Designing a minibinder against a dinoflagellate glutathione S-transferase

The surface that the binder covers on this glutathione S-transferase from Dinophyceae is made of several helices and a loop rich in proline and glycine. The helices present many nonpolar side chains, while the loop offers backbone groups for hydrogen bonding. Every structure and every effect on binding described here is computed rather than measured.

The target sequence is: MKSYKLIYFDARGVAETCRLLFAAAKQPYEDVRLSLTFGKPGDFSTVSRPEFDDMKAKGDLDVSLGKVPLLEVDGKKIGQSKAIERYLAADFGMMGGSSVEAAQVDMLGETIRDIKEAYQKAKGVKEEEKAAALEKWFKEDLPDWVKKAEKSIPPGSGPFLVGGKISLADLQWYMFLGCGAMCGLA

The starting binder, 63 residues long, is: QKTAVRLARAAIAVFKTFYEVYRDDEDLEEALFDLFEFLRNLGGVSKEEEEEIYKLFERIRRR

Folding the sequences together gives this model.
């Protein structure tokens, strides 16, 4: 039985897909949630992260380039949220049923990255133009991206995006549509 | 016009799998209602499916 410890801030953020992977597999794990507080809301110059800072000073985060999330599997460390997601999905049998299906799962995840990059470009305008750019993004650009992404989904008859059972692609798209794009954070 | 049917079906399947995780999170409940309304407007979710989803939220969160 492998021992899993997931280390992130006490927030959904980029760790939430990992937490859903553990839940889908019904795999027990240590869900370590580091404190993160602001003296002034949203002002990163006022942020307090004492456990994170202590871990970083001790070298505990060197494998993850001084960042979280960090996964420990029987003491072995894996950083980078997308690498952790792929590892967990593969370990739990959620990367499709073949190497081609695993590539399709990866392909659908890369589409989300493309959409997020397009969003960053769309909002990279002057402050007085941002409200109009964001309105266009959510009313036109994002729906167009979703329509294009729909066309790229491999043929299938079940509810899942790739193969006959739940995969990483299903969780990533669920989190993106539910929390990323539609919650106004994208 | 069926433009997001596969994405909607997958989202519904994930929601049904994990709705207990998100039960009692009012901000996330609102975001999920907005998600399914967005997919509905793209033609990916039928009125019957949307009504089923709302009944699931009501049954679990208002008890």
């Amino acid at each position: 039985m492998k021992s899993y410890k997931l280390i992130y801030f006490d927030a959904r953020g980029v760790a939430e897909t990992c937490r859903l992977l553990f839940a889908a597999a019904k795999q027990p794990y240590e869900d370590v949630r580091l404190s993160l507080t602001f003296g002034k809301p949203g002002d990163f110059s006022t942020v307090s992260r004492p456990e994170f800072d202590d871990m970083k000073a001790k070298g505990d985060l060197d494998v993850s380039l001084g960042k979280v999330p960090l996964l420990e599997v029987d003491g072995k460390k894996i950083g980078q949220s997308k690498a952790i997601e792929r590892y967990l999905a593969a370990d739990f049998g959620m990367m499709g049923g073949s190497s081609v299906e695993a590539a399709q799962v990866d392909m659908l995840g890369e589409t989300i990255r493309d959409i997020k990059e397009a969003y960053q470009k769309a909002k990279g305008v002057k402050e007085e133009e941002k409200a109009a750019a964001l309105e266009k993004w959510f009313k036109e650009d994002l729906p167009d991206w979703v329509k294009k992404a729909e066309k790229s989904i491999p043929p299938g008859s079940g509810p899942f995006l790739v193969g006959g059972k739940i995969s990483l692609a299903d969780l990533q798209w669920y989190m993106f549509l539910g929390c990323g794009a539609m919650c106004g954070l994208a | 016009q069926k433009t997001a049917v596969r994405l909607a079906r997958a989202a519904i399947a994930v929601f049904k799998t994990f709705y207990e995780v998100y039960r009692d999170d009012e901000d996330l409940e609102e975001a999920l209602f907005d998600l399914f309304e967005f997919l509905r407007n793209l033609g990916g979710v039928s009125k019957e499916e949307e009504e089923e989803i709302y009944k699931l939220f009501e049954r679990i969160r208002r008890r």

The binder's first helix runs from target E150, past the loop containing P159, F160 and L161, toward L20. Its second helix lies against target Y174, L177 and V146. Mutations always refer to the binder. Each candidate is made from, and compared with, the best design so far, called the reference.

Given V5I/R6E/F38A, the first candidate is expected to fall far short of the reference in binding. No reliable pose emerges, so the old contacts are the only guide. In the reference, binder R6 lies against target E150 and I153 and hydrogen bonds to the backbone of P154 and F160. Glutamate cannot donate those bonds and would put negative charge near E150, a plausible cause, although the other mutations may contribute.

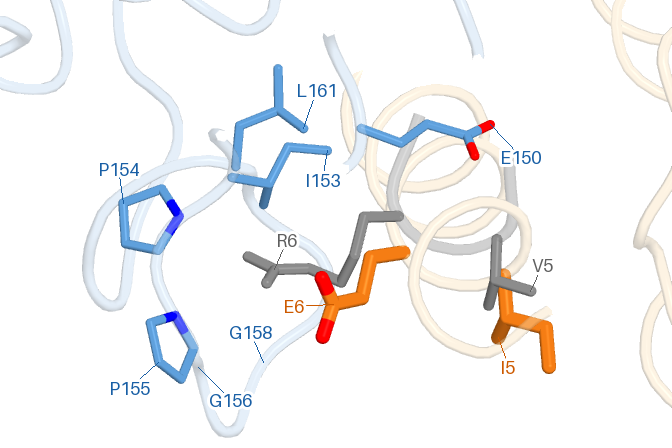
R6E and V5I near target E150, I153 and P154, with old side chains gray, new ones orange and target residues blue. Throughout, dashed lines are the polar contacts of just the one model drawn; some don't hold up in repeat predictions, and the text doesn't count them.

With V5N/L42I, modelled binding rises, and this candidate becomes the reference. Binder N5, in the loop before the first helix, keeps valine's backbone hydrogen bond to target E150. In the second helix, I42 still meets target V146 but no longer P143, and binder A10 loses its backbone bond to target P159. These contacts do not explain the gain.

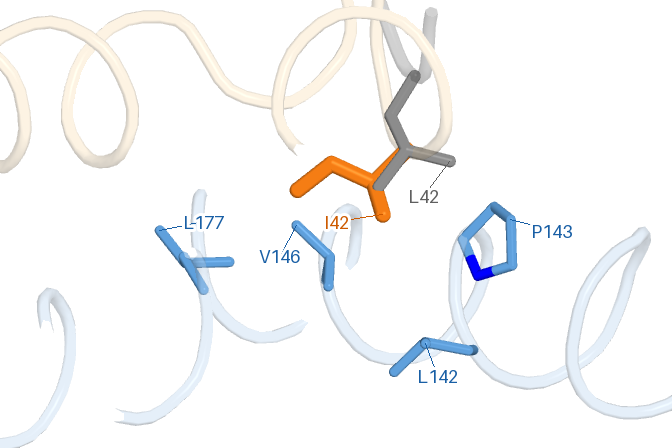
L42I beside target P143 and V146, with the old binder laid onto the new pose.

Consider A8F/Y22F/F33R, which is predicted to worsen binding. Binder positions 8 and 33 make no lasting target contact before or after. Without its hydroxyl, loop residue 22 moves from target A23 to L20 and Y174. Farther away, binder R6 loses its bonds to the target backbone at F160 and L161, and L7 its bond to E150, so the new packing may come at the expense of the first helix's fit.

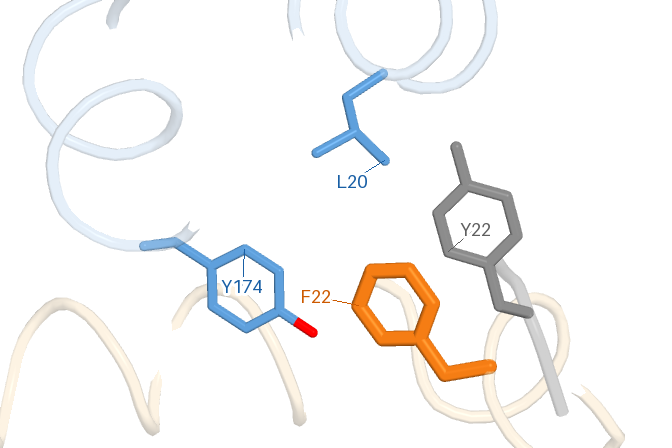
Y22F with target L20 and Y174, the old binder superimposed on the new pose.

For L7I/A13E/F18L, the prediction is an improvement, and all three mutations in the first helix are carried forward. Binder I7 keeps the backbone bond to target E150 and the packing against I153 and W173, exchanging L161 for A149 and L177. E13 rests on target P159 and F160 as alanine did. The smaller L18 keeps target L20 and trades A23, A24 and L171 for Y174. The helix may sit better with these shapes, but no single mutation can be credited.

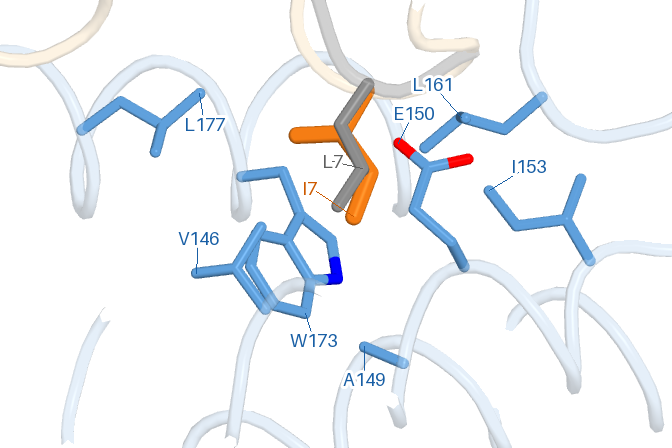
L7I among target A149, E150, I153, L161, W173 and L177.

When R6L/I7N/F38I is assessed, the candidate binds far less strongly than the reference in the model, and the pose shifts. Binder L6 cannot make arginine's bonds to the target loop and instead meets L161, W173 and Y174. The polar N7 gives up isoleucine's packing for hydrogen bonds to target P159 and Y174, while I38 keeps target L177 but loses L142. Exchanging the polar and nonpolar roles of positions 6 and 7 probably unseats the helix.

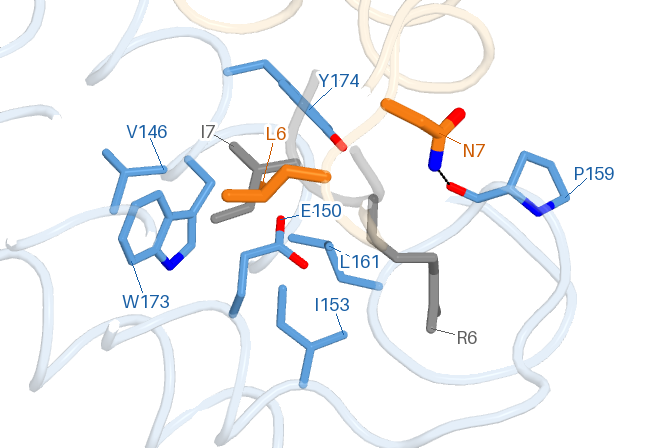
R6L and I7N near target E150, I153, P159, W173 and Y174.

The V14T/E20D/Y22D candidate should, by prediction, bind less tightly than the reference. Binder T14 retains target L171 and Y174 but loses D170, and it brings a hydroxyl to a largely nonpolar spot. Binder D22 loses tyrosine's contact with target A23, while binder position 20 stays clear of the target. Either the added polarity at 14 or the missing ring at 22 could be responsible.

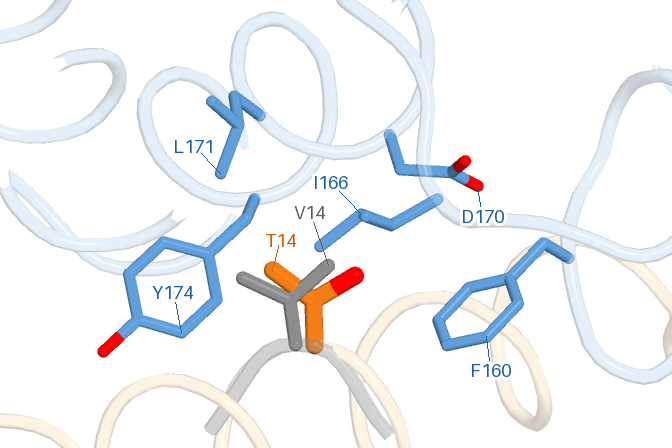
V14T beside target D170, L171 and Y174.

Given A8F/D34N/L35I, the candidate is expected to surpass the reference in binding, and it takes its place. Binder F8 reaches target L177, whereas alanine only grazed E150. In the second helix, N34 hydrogen bonds to the backbone of target G178, as an amide donor can and aspartate ordinarily cannot. I35 adds G178 to leucine's contacts with target Y174 and L177, and binder Y22 gains a bond to target E16. A8F made no steady contact in an earlier, less favorable candidate, so its value may depend on its surroundings.

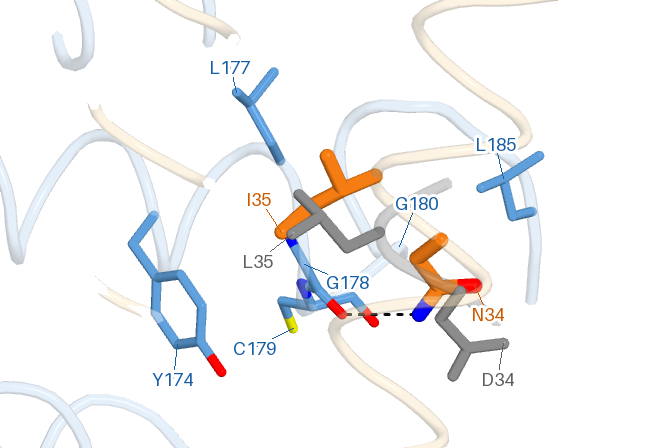
L35I and D34N beside target Y174, L177 and G178.

With K2H/T3G/A10S, modelled binding holds about steady, and the reference is kept. Binder H2, like lysine, stays off the target, and G3 only brushes it. S10 preserves alanine's packing on target L161 and adds a hydrogen bond to D170 and a backbone bond to P159. The new bonds may merely repay the cost of taking a hydroxyl out of water.

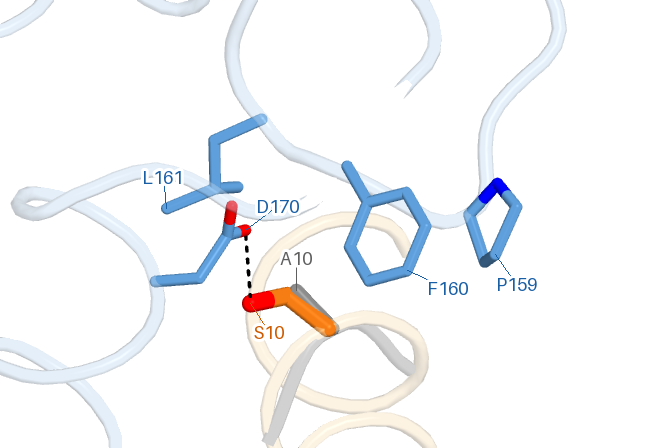
A10S among target P159, F160, L161 and D170.

Consider R6Q/N34L/I35V, which tends to worsen binding in the prediction. Binder Q6 still bonds to the target loop, at G158 and F160, but no longer at P154 or L161. L34 packs against target G178 and L185 without asparagine's hydrogen bond, and the shorter V35 retains only target L177, losing Y174 and G178. Both helices thus give up close contacts, and either could account for the decline.

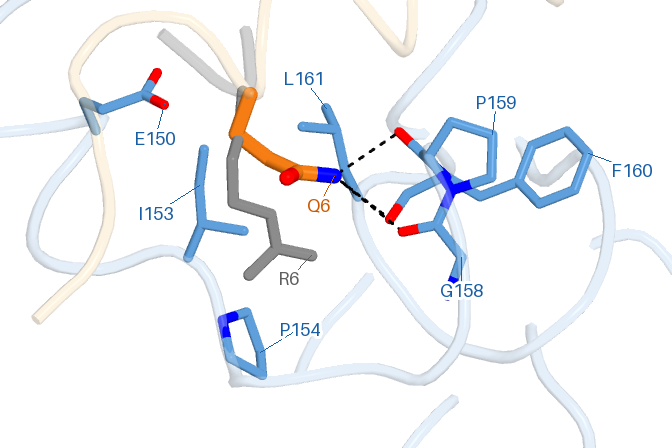
R6Q beside target P154, G158, F160 and L161.

The computed result for A10M/E13L/I42Q is a setback. Binder L13 still meets target P159 and F160, and Q42 still meets P143. M10 adds target D170 to L161, but binder I7 loses its packing on target A149 and W173 and its backbone bond to E150. Methionine may be too bulky for a site that accepts alanine and serine, pushing the nearby turn of helix away.

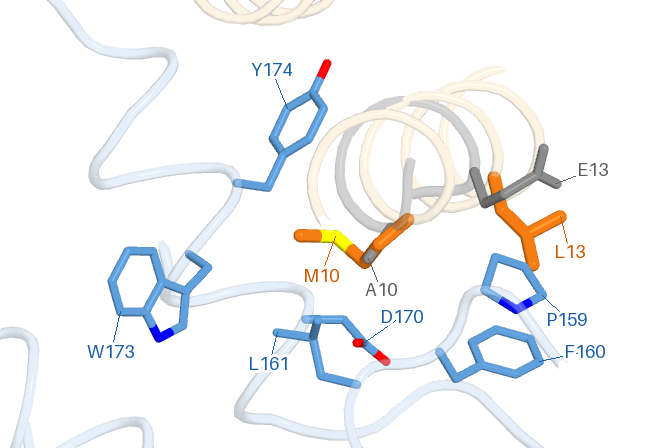
A10M and E13L near target P159, F160, L161 and D170.

Assessed against the reference, F8N/E30D is predicted to bind far less strongly. Binder N8 abandons the ring's contact with target L177 and scarcely reaches E150. In the second helix, D30 is one methylene shorter than glutamate and loses the salt bridge to target R12. A nonpolar contact and a charge pair disappear together, so their shares of the loss cannot be separated.

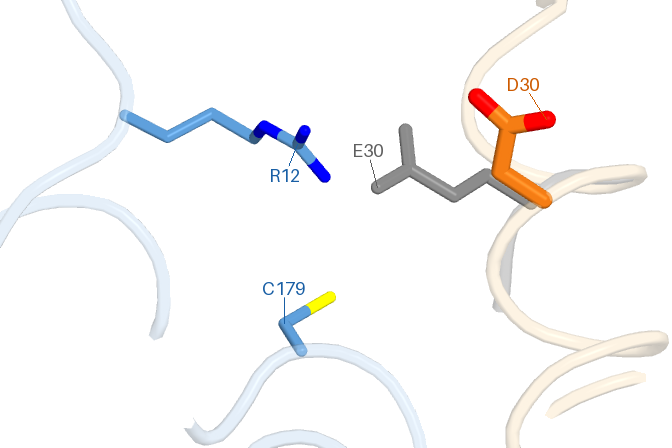
E30D with target R12 and C179.

The A4H/R6M/A31V candidate should bind less tightly than the reference, according to the model. Binder H4 remains at the margin, and V31 meets target Y174 and G178 as alanine did. M6 keeps the backbone bond to target E150 and packs on I153 and S157, but cannot supply arginine's bonds to the loop. That suggests length alone is insufficient here, although binder Y22 also loses target E16 and L20.

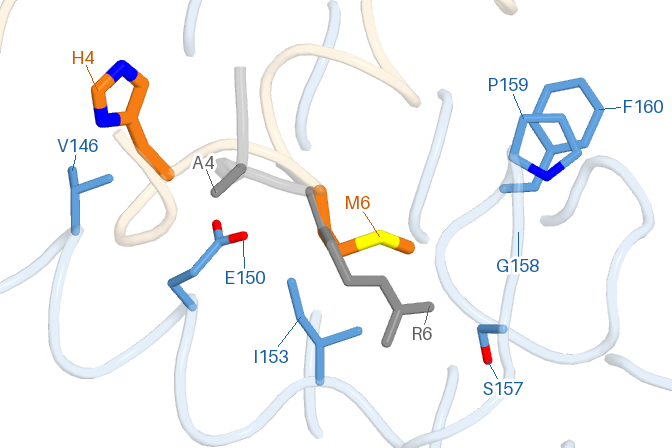
R6M and A4H near target V146, E150, I153 and S157.

Given A10S/K47D, the candidate is expected roughly to equal the reference, which stays in place. Binder position 47, in the third helix, makes no steady target contact with either charge. S10 again packs on target L161 and bonds to D170 and P159. The same result with different companion mutations suggests that serine is tolerated but offers no net benefit.

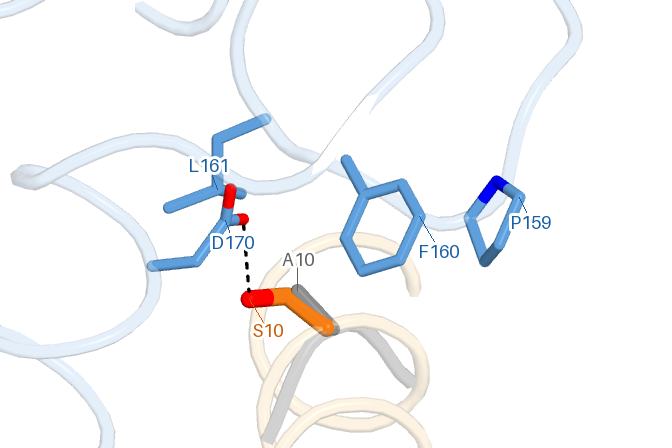
A10S with target P159, L161 and D170.

With R6W/I35M/I42Y, modelled binding drops. Binder W6 retains target E150 and I153 but makes none of arginine's bonds to the loop, and binder R9 loses target P159. M35 keeps target Y174 and L177 but not G178, while Y42 extends from target P143 to V146 and K147. The added aromatic surface apparently does not make up for what is lost.

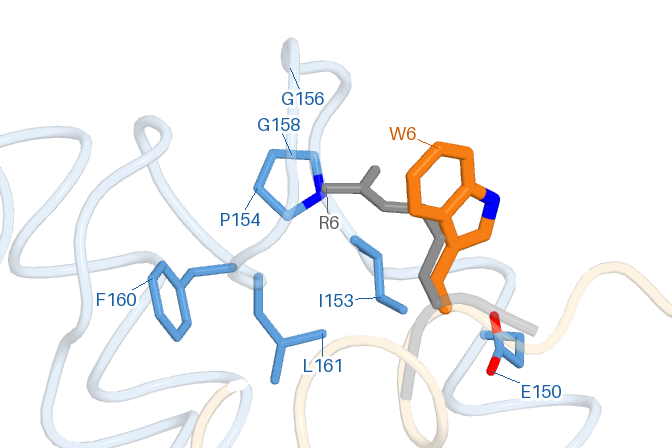
R6W beside target E150, I153, P154, F160 and L161.

Consider F15A/E26P/F38L, which is predicted to leave binding about the same and is not adopted. Binder position 15 only skims target Y174 with either side chain, and binder position 26 stays off the target. L38 keeps target L142 and L177 but loses V146 and C183. Binder R6 loses its bonds to target F160 and L161, and I7 its bond to E150, yet binder N5 gains bonds to target V146 and E150, which may compensate.

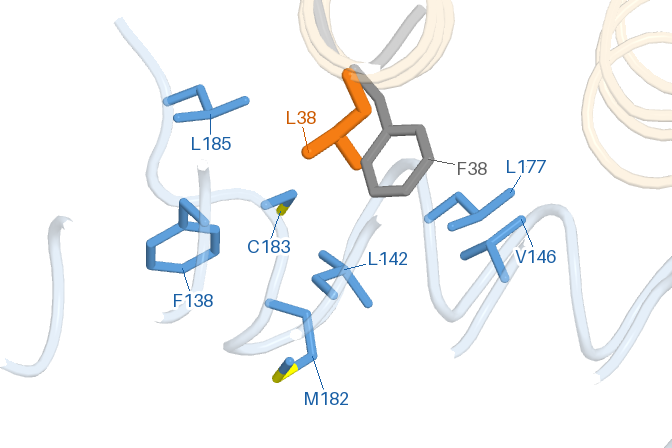
F38L among target L142, V146, L177 and C183.

For N5E/D27E/I35H, the prediction is a setback. Binder E5 makes a backbone bond to target E150, which asparagine hardly touched. E27 still lies against target R12, but loses both the salt bridge to it and the unfavorable closeness to target E16. H35 hydrogen bonds to the target backbone at W173, Y174 and G178 while packing on Y174 and L177. A polar ring may suit this site less than isoleucine, though the lost salt bridge could matter too.

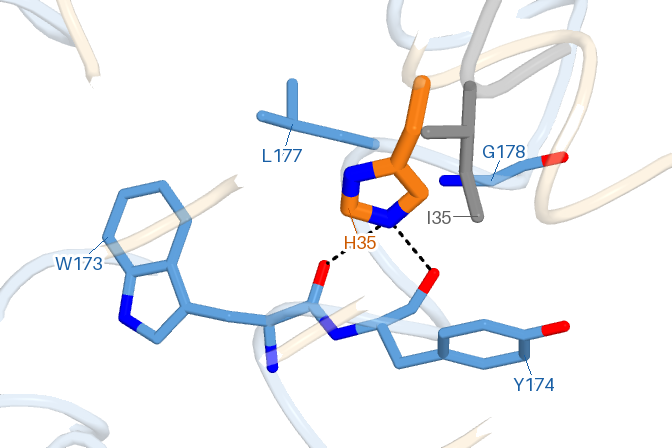
I35H beside target W173, Y174, L177 and G178.

When I12L/V21I is assessed, computed binding is weaker than that of the reference. Binder position 12 has no steady target contact either way. At the end of the first helix, I21 keeps target A23 but loses valine's contact with target K26. So small a difference does not fully explain the result.

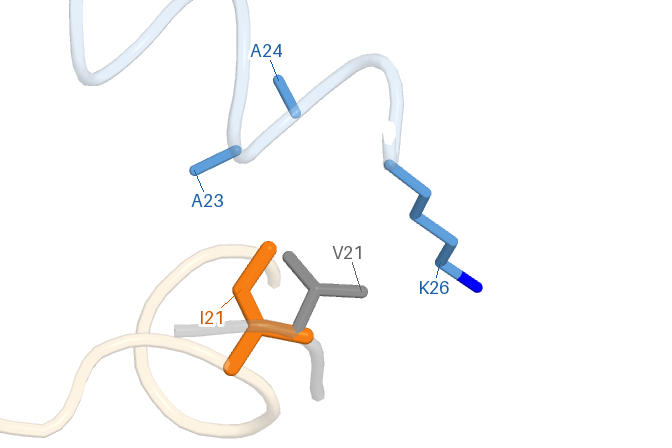
V21I beside target A23, A24 and K26.

The best design carries V5N/L7I/A8F/A13E/F18L/D34N/L35I/L42I. It has a confidently modelled interface and is predicted to bind far better than the starting binder.

Its sequence is: QKTANRIFRAAIEVFKTLYEVYRDDEDLEEALFNIFEFLRNIGGVSKEEEEEIYKLFERIRRR

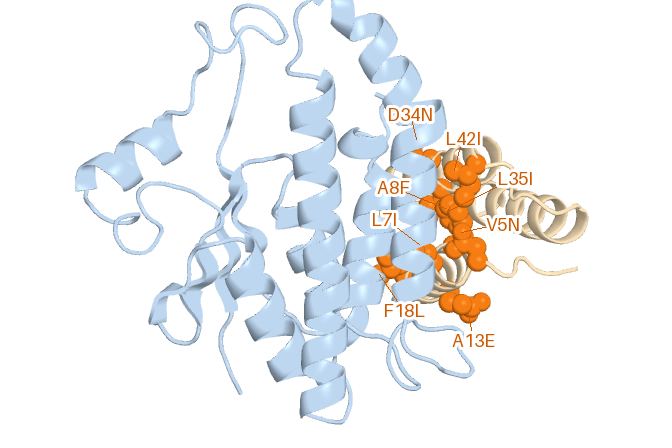
The final complex, with the target pale blue, the binder pale orange and side chains that differ from the start shown as orange spheres.

For this target, the predictions favor a nonpolar center with well-placed polar contacts around it, though each preference is inferred from mutations made in groups. In the binder's first helix, they favor arginine at 6 to bond with the target loop, isoleucine at 7 against target I153 and W173, and phenylalanine at 8 against L177. Binder position 10 suits a small side chain, alanine or serine. Valine at 14 and leucine at 18 cover target Y174 and its neighbors, while valine at 21 and tyrosine at 22 meet the target helix bearing E16, L20 and A23.

In the binder's second helix, the predictions favor D27 and E30 paired with target R12, asparagine at 34 bonded to target G178, and isoleucine at 35 across target Y174, L177 and G178. Binder position 38 suits phenylalanine or leucine, with isoleucine at 42 beside target P143. They counsel against replacing binder R6, putting polar residues at 7, 8, 14 or 35, crowding position 10, or altering the reach of the acids at 27 and 30. An extra hydrogen bond does not by itself promise better predicted binding.